Biochemist: The target is the immunity protein Imm1 from Allokutzneria, and the binder is a helical minibinder of 86 residues.

Target: MVVKINSFRGGQEDPHAMTSVDVSYRSQVNGKWLEHLERINATLFDRMLAGRLPEVGRHGAIIRHRHRPVDDRDPSERELIFGVRNGRAALYYTDETGAWYSRGPTPASPDELVYADLEFPAHCEISLINLAHALAEFFDTQTRPACVSWQEADF

Starting binder: MKLTKRTAKRIFMREVRYIMRAEEFGGEGEYSQREGERGKKEIEDLKNNPKVREDLKEIVREQLSNPKFLRRLGEEALKFLKKILE

Computed backbone of the complex, before any changes:
């Protein structure tokens, strides 16, 4: 049976067919944390966007473009972190020039939004659909997605 | 990239997140443990840089005064941050 899945990456032939990202996330089974690290290509990334965002983002997920067998970490590495909770999402992006949280239309909540290990500011929440668009843009461009609004992280 | 207090704070906040995540796994996750140890090294490099050493200590003191940060801070991460303040 074919399940019709909307494409968030614009959908035509990916000129970077060998492009992949590392997705690190956590799950909890029987009270124990399990670590997941997946290196996924464009096809698997599209499948994640179509149906796995609540699972992958439940306890916070990290997406990084610079994933090589070399045990090397670049502080200027571009990271996108997201969480999904109760059908809503929040994003954190960082690169060599700064750090930003997503900025959504929802009025401020008096409670901070905690996605496992991230504290997010007021007005951070966006829809799952906008999360998917932002993740697709990040996969394609390796830059801060323009399709959502952002607020600077002022720690 | 120029190493300023703002950049040092961005690096610190990113790396302390990895340190805290590694502690939550209790030594079970190989990736989390590796990233946590790298995070400690990155923060130690900031401490050893005279341009930002005092800024780093101020940042650590600020975070240790933040109840939201303290709520997530495990015992081992706290020991590490206290060492950074020395």
């Amino acid at each position: 049976m074919v399940v019709k899945i909307n494409s968030f990456r614009g959908g035509q032939e990916d000129p970077h067919a060998m492009t992949s990202v590392d997705v690190s996330y956590r799950s909890q089974v029987n009270g124990k944390w399990l670590e997941h690290l997946e290196r996924i290509n464009a096809t698997l990334f599209d499948r994640m966007l179509a149906g796995r965002l609540p699972e992958v983002g439940r306890h916070g997920a990290i997406i990084r473009h610079r994933h090589r067998p070399v045990d090397d970490r670049d502080p200027s590495e571009r990271e996108l972190i997201f969480g999904v909770r109760n059908g809503r999402a929040a994003l954190y992006y960082t690169d060599e020039t700064g750090a930003w949280y997503s900025r959504g239309p929802t009025p401020a909540s008096p409670d901070e939004l905690v996605y496992a290990d991230l504290e997010f500011p007021a007005h951070c929440e966006i829809s799952l659909i906008n999360l998917a668009h932002a993740l697709a843009e990040f996969f394609d461009t390796q830059t801060r997605p323009a399709c959502v609004s952002w607020q600077e992280a002022d720690f | 990239m120029k190493l300023t207090k703002r950049t040092a704070k961005r690096i610190f906040m990113r790396e302390v997140r990895y340190i805290m995540r590694a502690e939550e796994f209790g030594g079970e996750g190989e990736y989390s443990q590796r990233e946590g140890e790298r995070g400690k090294k990155e923060i130690e490099d900031l401490k050893n840089n005279p341009k930002v050493r005092e800024d780093l200590k101020e940042i650590v003191r600020e975070q240790l005064s933040n109840p939201k940060f303290l709520r997530r801070l495990g015992e081992e991460a706290l020991k590490f941050l206290k060492k950074i303040l020395e």

Where do they meet?

Structural biologist: Binder helices 1 and 2 lie across target strands and neighboring loops. There the target mixes hydrophobic W33, I62 and I81 with charged R26, R64, E79 and D117. Every structure and outcome here comes from computation, with no measurement behind it.

Biochemist: How would Y31L+R38E change the binder's engagement with the target?

Structural biologist: It greatly weakens predicted engagement, leaving no reliable pose. In helix 2, Y31 rests on target S24, E35 and L37, while R38 lies near target R64. Reversing that charge looks helpful on paper, but either mutation could be responsible.

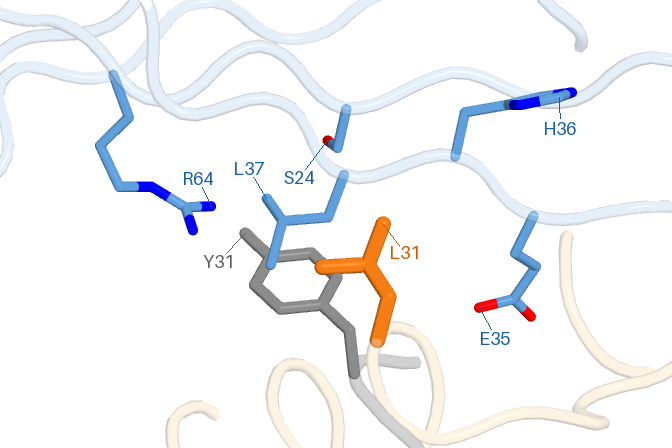
Y31L beside target S24, E35 and L37, with the old side chain gray, the new one orange and target residues blue. Here and below, any dashes link polar atoms that lie close in one sampled model; only those that persist from model to model count as bonds in the text.

Biochemist: Is Y18L tolerated without loss of affinity?

Structural biologist: No, predicted affinity falls sharply, and the binder cannot be placed with confidence. Y18 in helix 1 packs against target I62 and E79 and hydrogen-bonds to R64 and E79. Leucine is hydrophobic too, but probably lacks the necessary reach and hydroxyl.

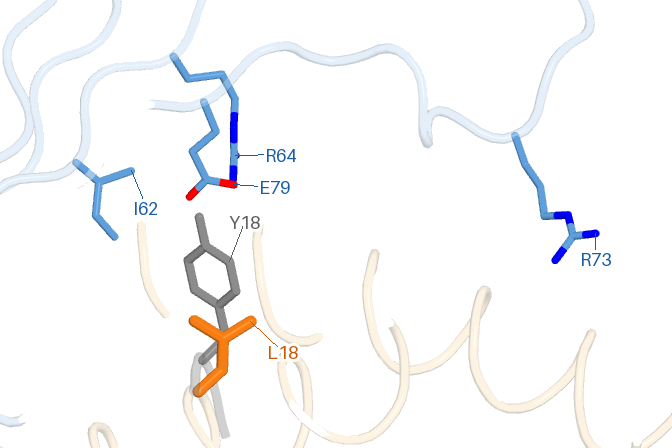
Y18L with target I62, R64 and E79.

Biochemist: Is binding gained or reduced with R38H+K68M?

Structural biologist: Predicted binding is greatly reduced. The variant replaces the arginine near target R64 and a helix 4 lysine touching target E119. With no dependable complex to inspect, the cause stays unclear.

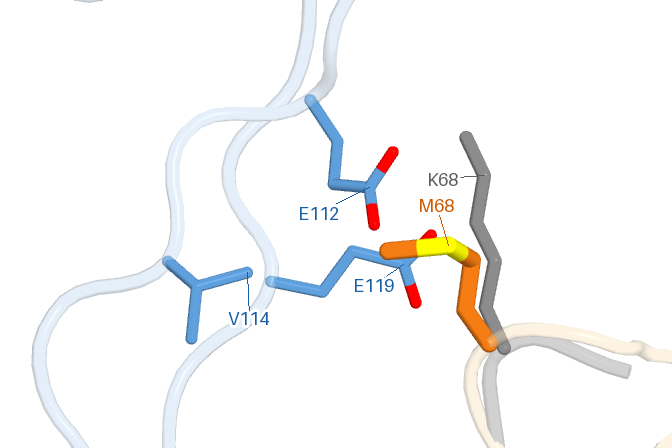
K68M overlaid on the earlier pose, near target E112, V114 and E119.

Biochemist: What does E35P+R72E do to engagement?

Structural biologist: Modelled engagement is far weaker, with no settled pose. Binder E35 forms a salt bridge with target R64; proline removes that charge and may distort helix 2. R72E puts an acid where helix 4 meets target D117, which could add repulsion.

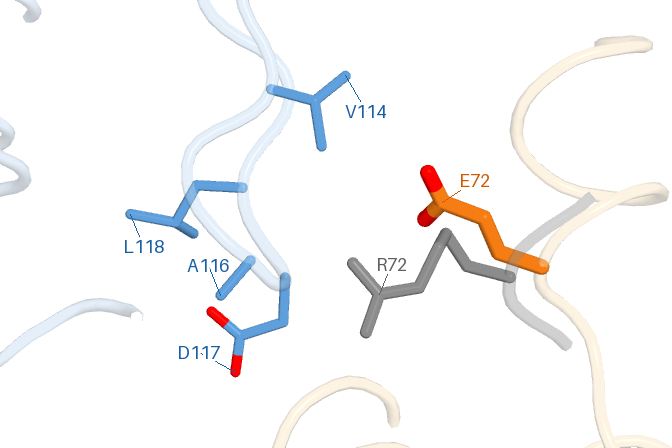
R72E overlaid on the earlier pose, near target D117 and L118.

Biochemist: Does affinity hold with R17A+Y31R?

Structural biologist: No, a large loss is predicted, and placement becomes uncertain. R17 in helix 1 lies against target I81 and L118, which alanine probably cannot reach. The variant also loses the ring against target L37, so the blame cannot be separated.

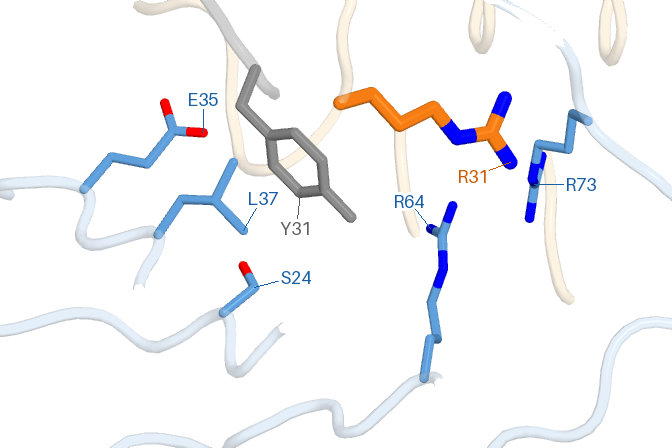
Y31R overlaid on the earlier pose, near target S24, E35 and L37.

Biochemist: Does F25M gain or lose binding?

Structural biologist: It gains predicted binding and becomes the best design so far, the base for what follows. F25 in helix 1 contacts target R26, W33, L34 and E35, and methionine keeps all but L34. A flexible side chain may fit more comfortably, though the contacts alone don't explain the gain.

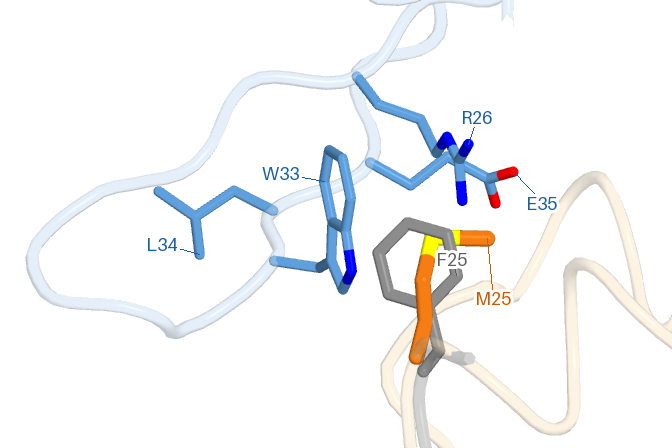
F25M with target R26, W33, L34 and E35.

Biochemist: How would E28K+R38Q affect engagement?

Structural biologist: Computed engagement drops steeply, without a trustworthy pose. Binder E28, in a loop, only grazes target E35. Each variant replacing R38 fares badly, suggesting that it is useful despite nearby target R64, but none changes it alone.

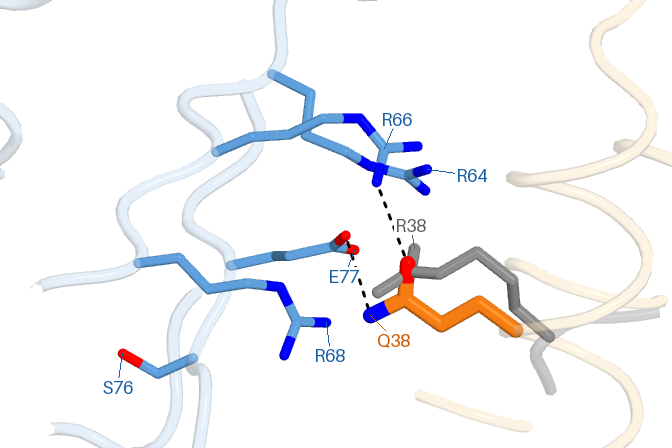
R38Q with target R64, R68 and E77.

Biochemist: Is R14N tolerated?

Structural biologist: No, much of the predicted affinity goes, along with any clear pose. R14 in helix 1 also sits near target R64, so relieving like charges is no guarantee of improvement. Its length and charge may suit the nearby target acids E77 and E79.

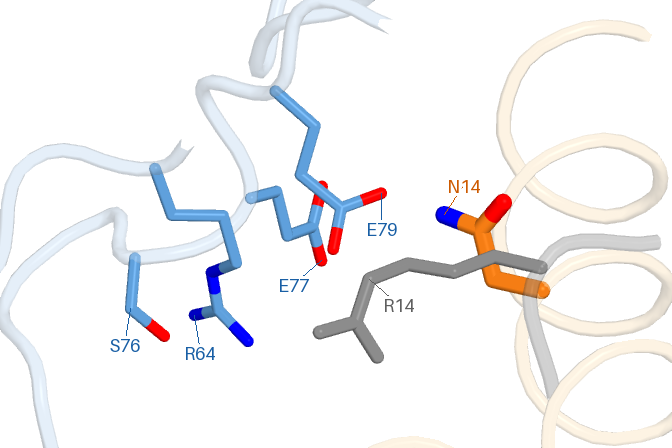
R14N overlaid on the earlier pose, near target R64, E77 and E79.

Biochemist: Is binding gained or reduced with R14E+M25S?

Structural biologist: Greatly reduced, in the prediction. E14 puts negative charge beside target E79, and the small S25 keeps target E35 but loses R26 and W33. The pose shifts, and binder R10 loses its hydrogen bond to the target E96 backbone. Both mutations plausibly contribute.

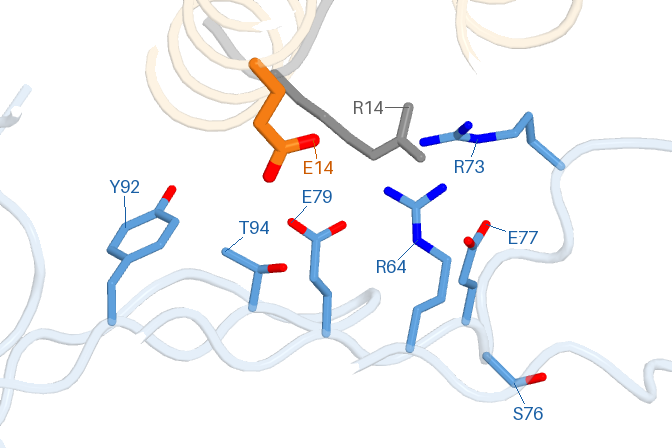
R14E with target R64, E77 and E79.

Biochemist: How does engagement respond to R17Y+M20R?

Structural biologist: It is predicted to strengthen greatly, and both mutations join the best design so far. In the F25M design, R17 touches target I81 and pairs with E79. Tyrosine instead spreads over target I62, I81, D117 and L118 and hydrogen-bonds to the A116 backbone. One helical turn along, M20 has no steady partner, whereas arginine forms a salt bridge with target D117 and bonds to its backbone. An aromatic on a hydrophobic patch and a base beside an acid both make sense, but they arrive together and the pose shifts, so neither gets sole credit.

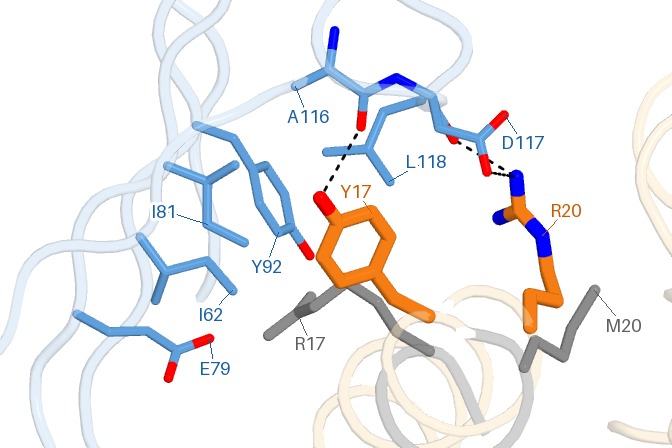
R17Y+M20R with target I62, I81, A116, D117 and L118.

Biochemist: Can the binder take E30K+Y31E without losing affinity?

Structural biologist: Yes, predicted affinity is about the same, though the pair is not carried forward. Both helix 2 positions keep their backbone hydrogen bonds to target E35, which may explain the tolerance. E31 still touches target L37 but gives up S24 and R64. Tyrosine is therefore dispensable in this setting.

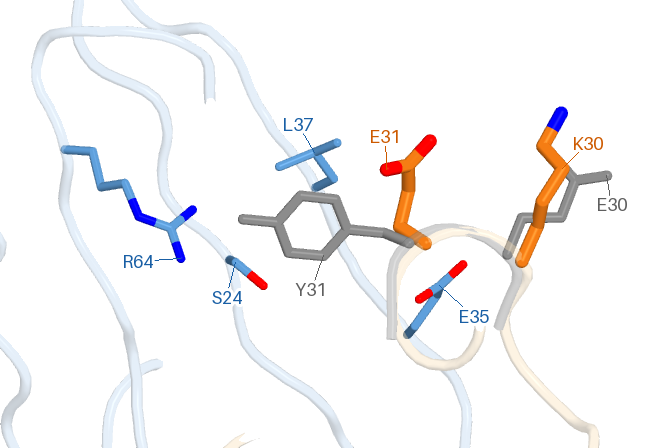
E30K+Y31E with target S24, E35, L37 and R64.

Biochemist: Does binding rise or fall with E15Y+E42I?

Structural biologist: Predicted binding rises, making this the best design so far. Position 15 in helix 1 trades a salt bridge with target R68 for packing against P75. In helix 2, I42 keeps the contact with target R73 and also reaches P75. Covering that loop proline with nonpolar surface may help, as may the new salt bridge from binder R14 to target E79.

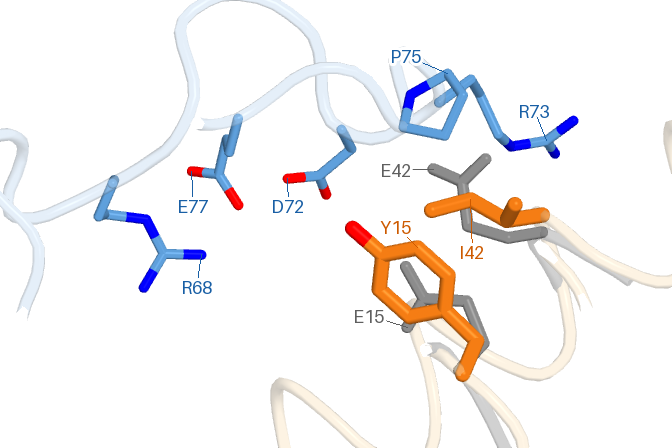
E15Y+E42I with target R68, R73 and P75.

Biochemist: How would R10T+Y17S change engagement?

Structural biologist: It weakens modelled engagement severely. R10 in helix 1 bonds to the target E96 backbone and lies along G98, A99 and F155, while threonine merely brushes A99. Serine keeps none of Y17's contacts, and binder R20 loses its salt bridge. Both replacements seem too short.

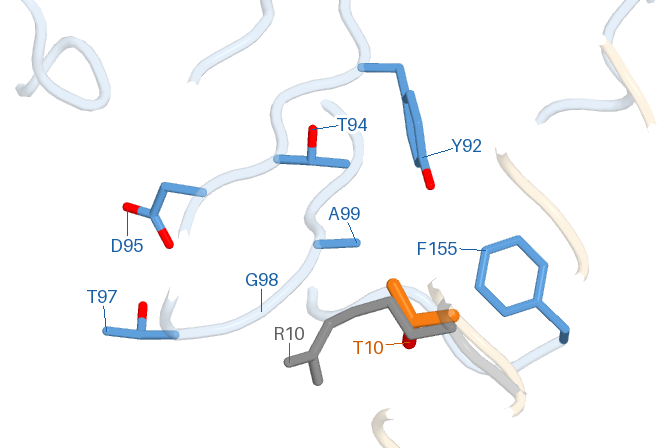
R10T with target G98, A99 and F155.

Biochemist: Is affinity preserved with R10G+Y17E?

Structural biologist: No, the computed loss is again large. Glycine has no side chain to replace arginine's, and glutamate, a poor match for a hydrophobic patch, only skims target L118. Binder R20 also loses its hydrogen bond and salt bridge to target D117.

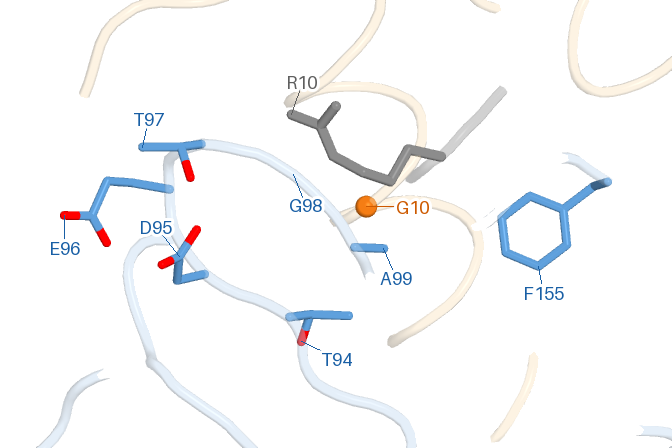
R10G with target E96, G98, A99 and F155.

Biochemist: Is binding gained or reduced with R14H+E24D?

Structural biologist: Neither; predicted binding is about level, and the pair is not kept. Histidine loses arginine's bonds to the target P75 and E77 backbones, but hydrogen-bonds to E79 and still touches T94. D24 in helix 1 preserves the salt bridge with target R26. Those retained partners may be enough.

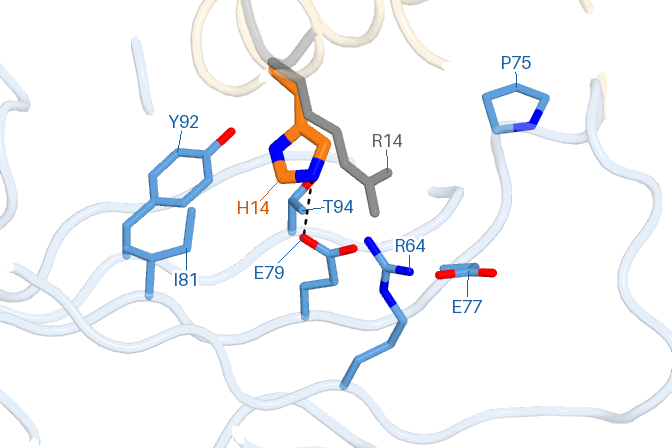
R14H with target P75, E77, E79 and T94.

Biochemist: What happens to engagement with E24Y?

Structural biologist: It is expected to weaken. Tyrosine still touches target W33 but loses the salt bridge with R26, and binder R20 loses its own with target D117. Alongside the aspartate variant, this suggests that negative charge matters more here than bulk.

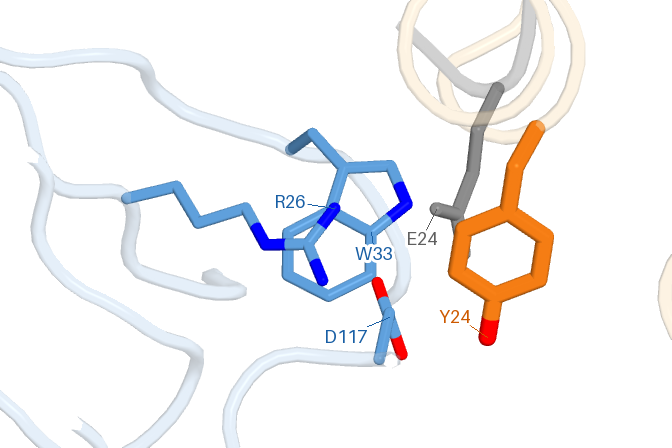
E24Y with target R26, W33 and D117.

Biochemist: Is K9R+Y18R tolerated without loss of affinity?

Structural biologist: No, predicted affinity declines. R9 in helix 1 holds target F155 just as lysine does. R18 keeps target I62 and forms a salt bridge with E79, but replaces a hydrogen bond to R64 with a close like charge. Position 18 is the likelier cause, though this pair doesn't isolate it.

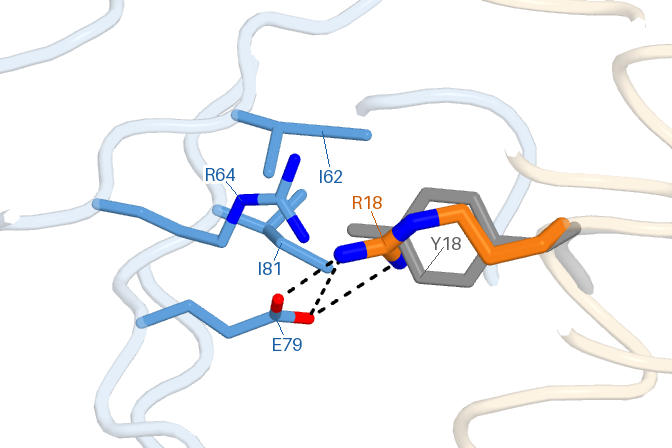
Y18R with target I62, R64 and E79.

Biochemist: Which design comes out best overall?

Structural biologist: The one carrying E15Y+R17Y+M20R+F25M+E42I. Its predicted binding is far better than the starting binder's, and its interface is modelled with confidence.

Its sequence: MKLTKRTAKRIFMRYVYYIRRAEEMGGEGEYSQREGERGKKIIEDLKNNPKVREDLKEIVREQLSNPKFLRRLGEEALKFLKKILE

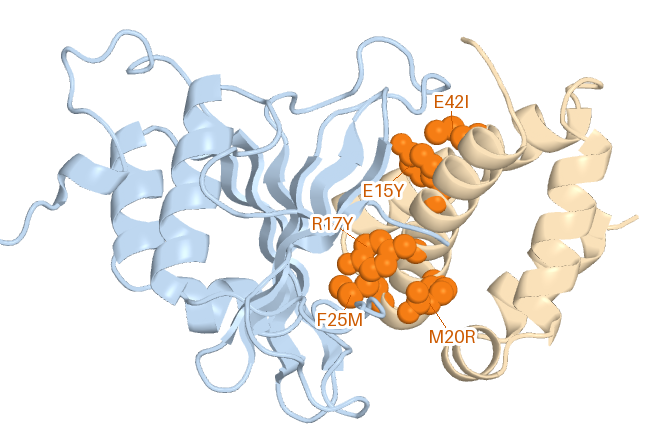
The final complex, with the target pale blue, the binder pale orange and side chains that differ from the start as orange spheres.

Biochemist: So what does this target want from a binder?

Structural biologist: The predictions favor an interface carried by helix 1. It has tyrosines at 17 and 18 over target I62 and I81, methionine at 25 against target W33, arginine at 20 for target D117, and an acid at 24 for target R26. Binder R10 reaches the target E96 backbone, while arginine, or perhaps histidine, at 14 meets target E79. Binder Y15 and I42 cover target P75, and on helix 2, E35 and R38 pair with target R64 and E77, respectively. Positions 30 and 31 bond through their backbones and look more permissive in the later design.

The predictions disfavor shrinking 10 and 17 together, leucine at 18, asparagine at 14 and tyrosine at 24. Paired mutations also argue, less directly, against proline in helix 2 and against removing an arginine merely because a target arginine is nearby.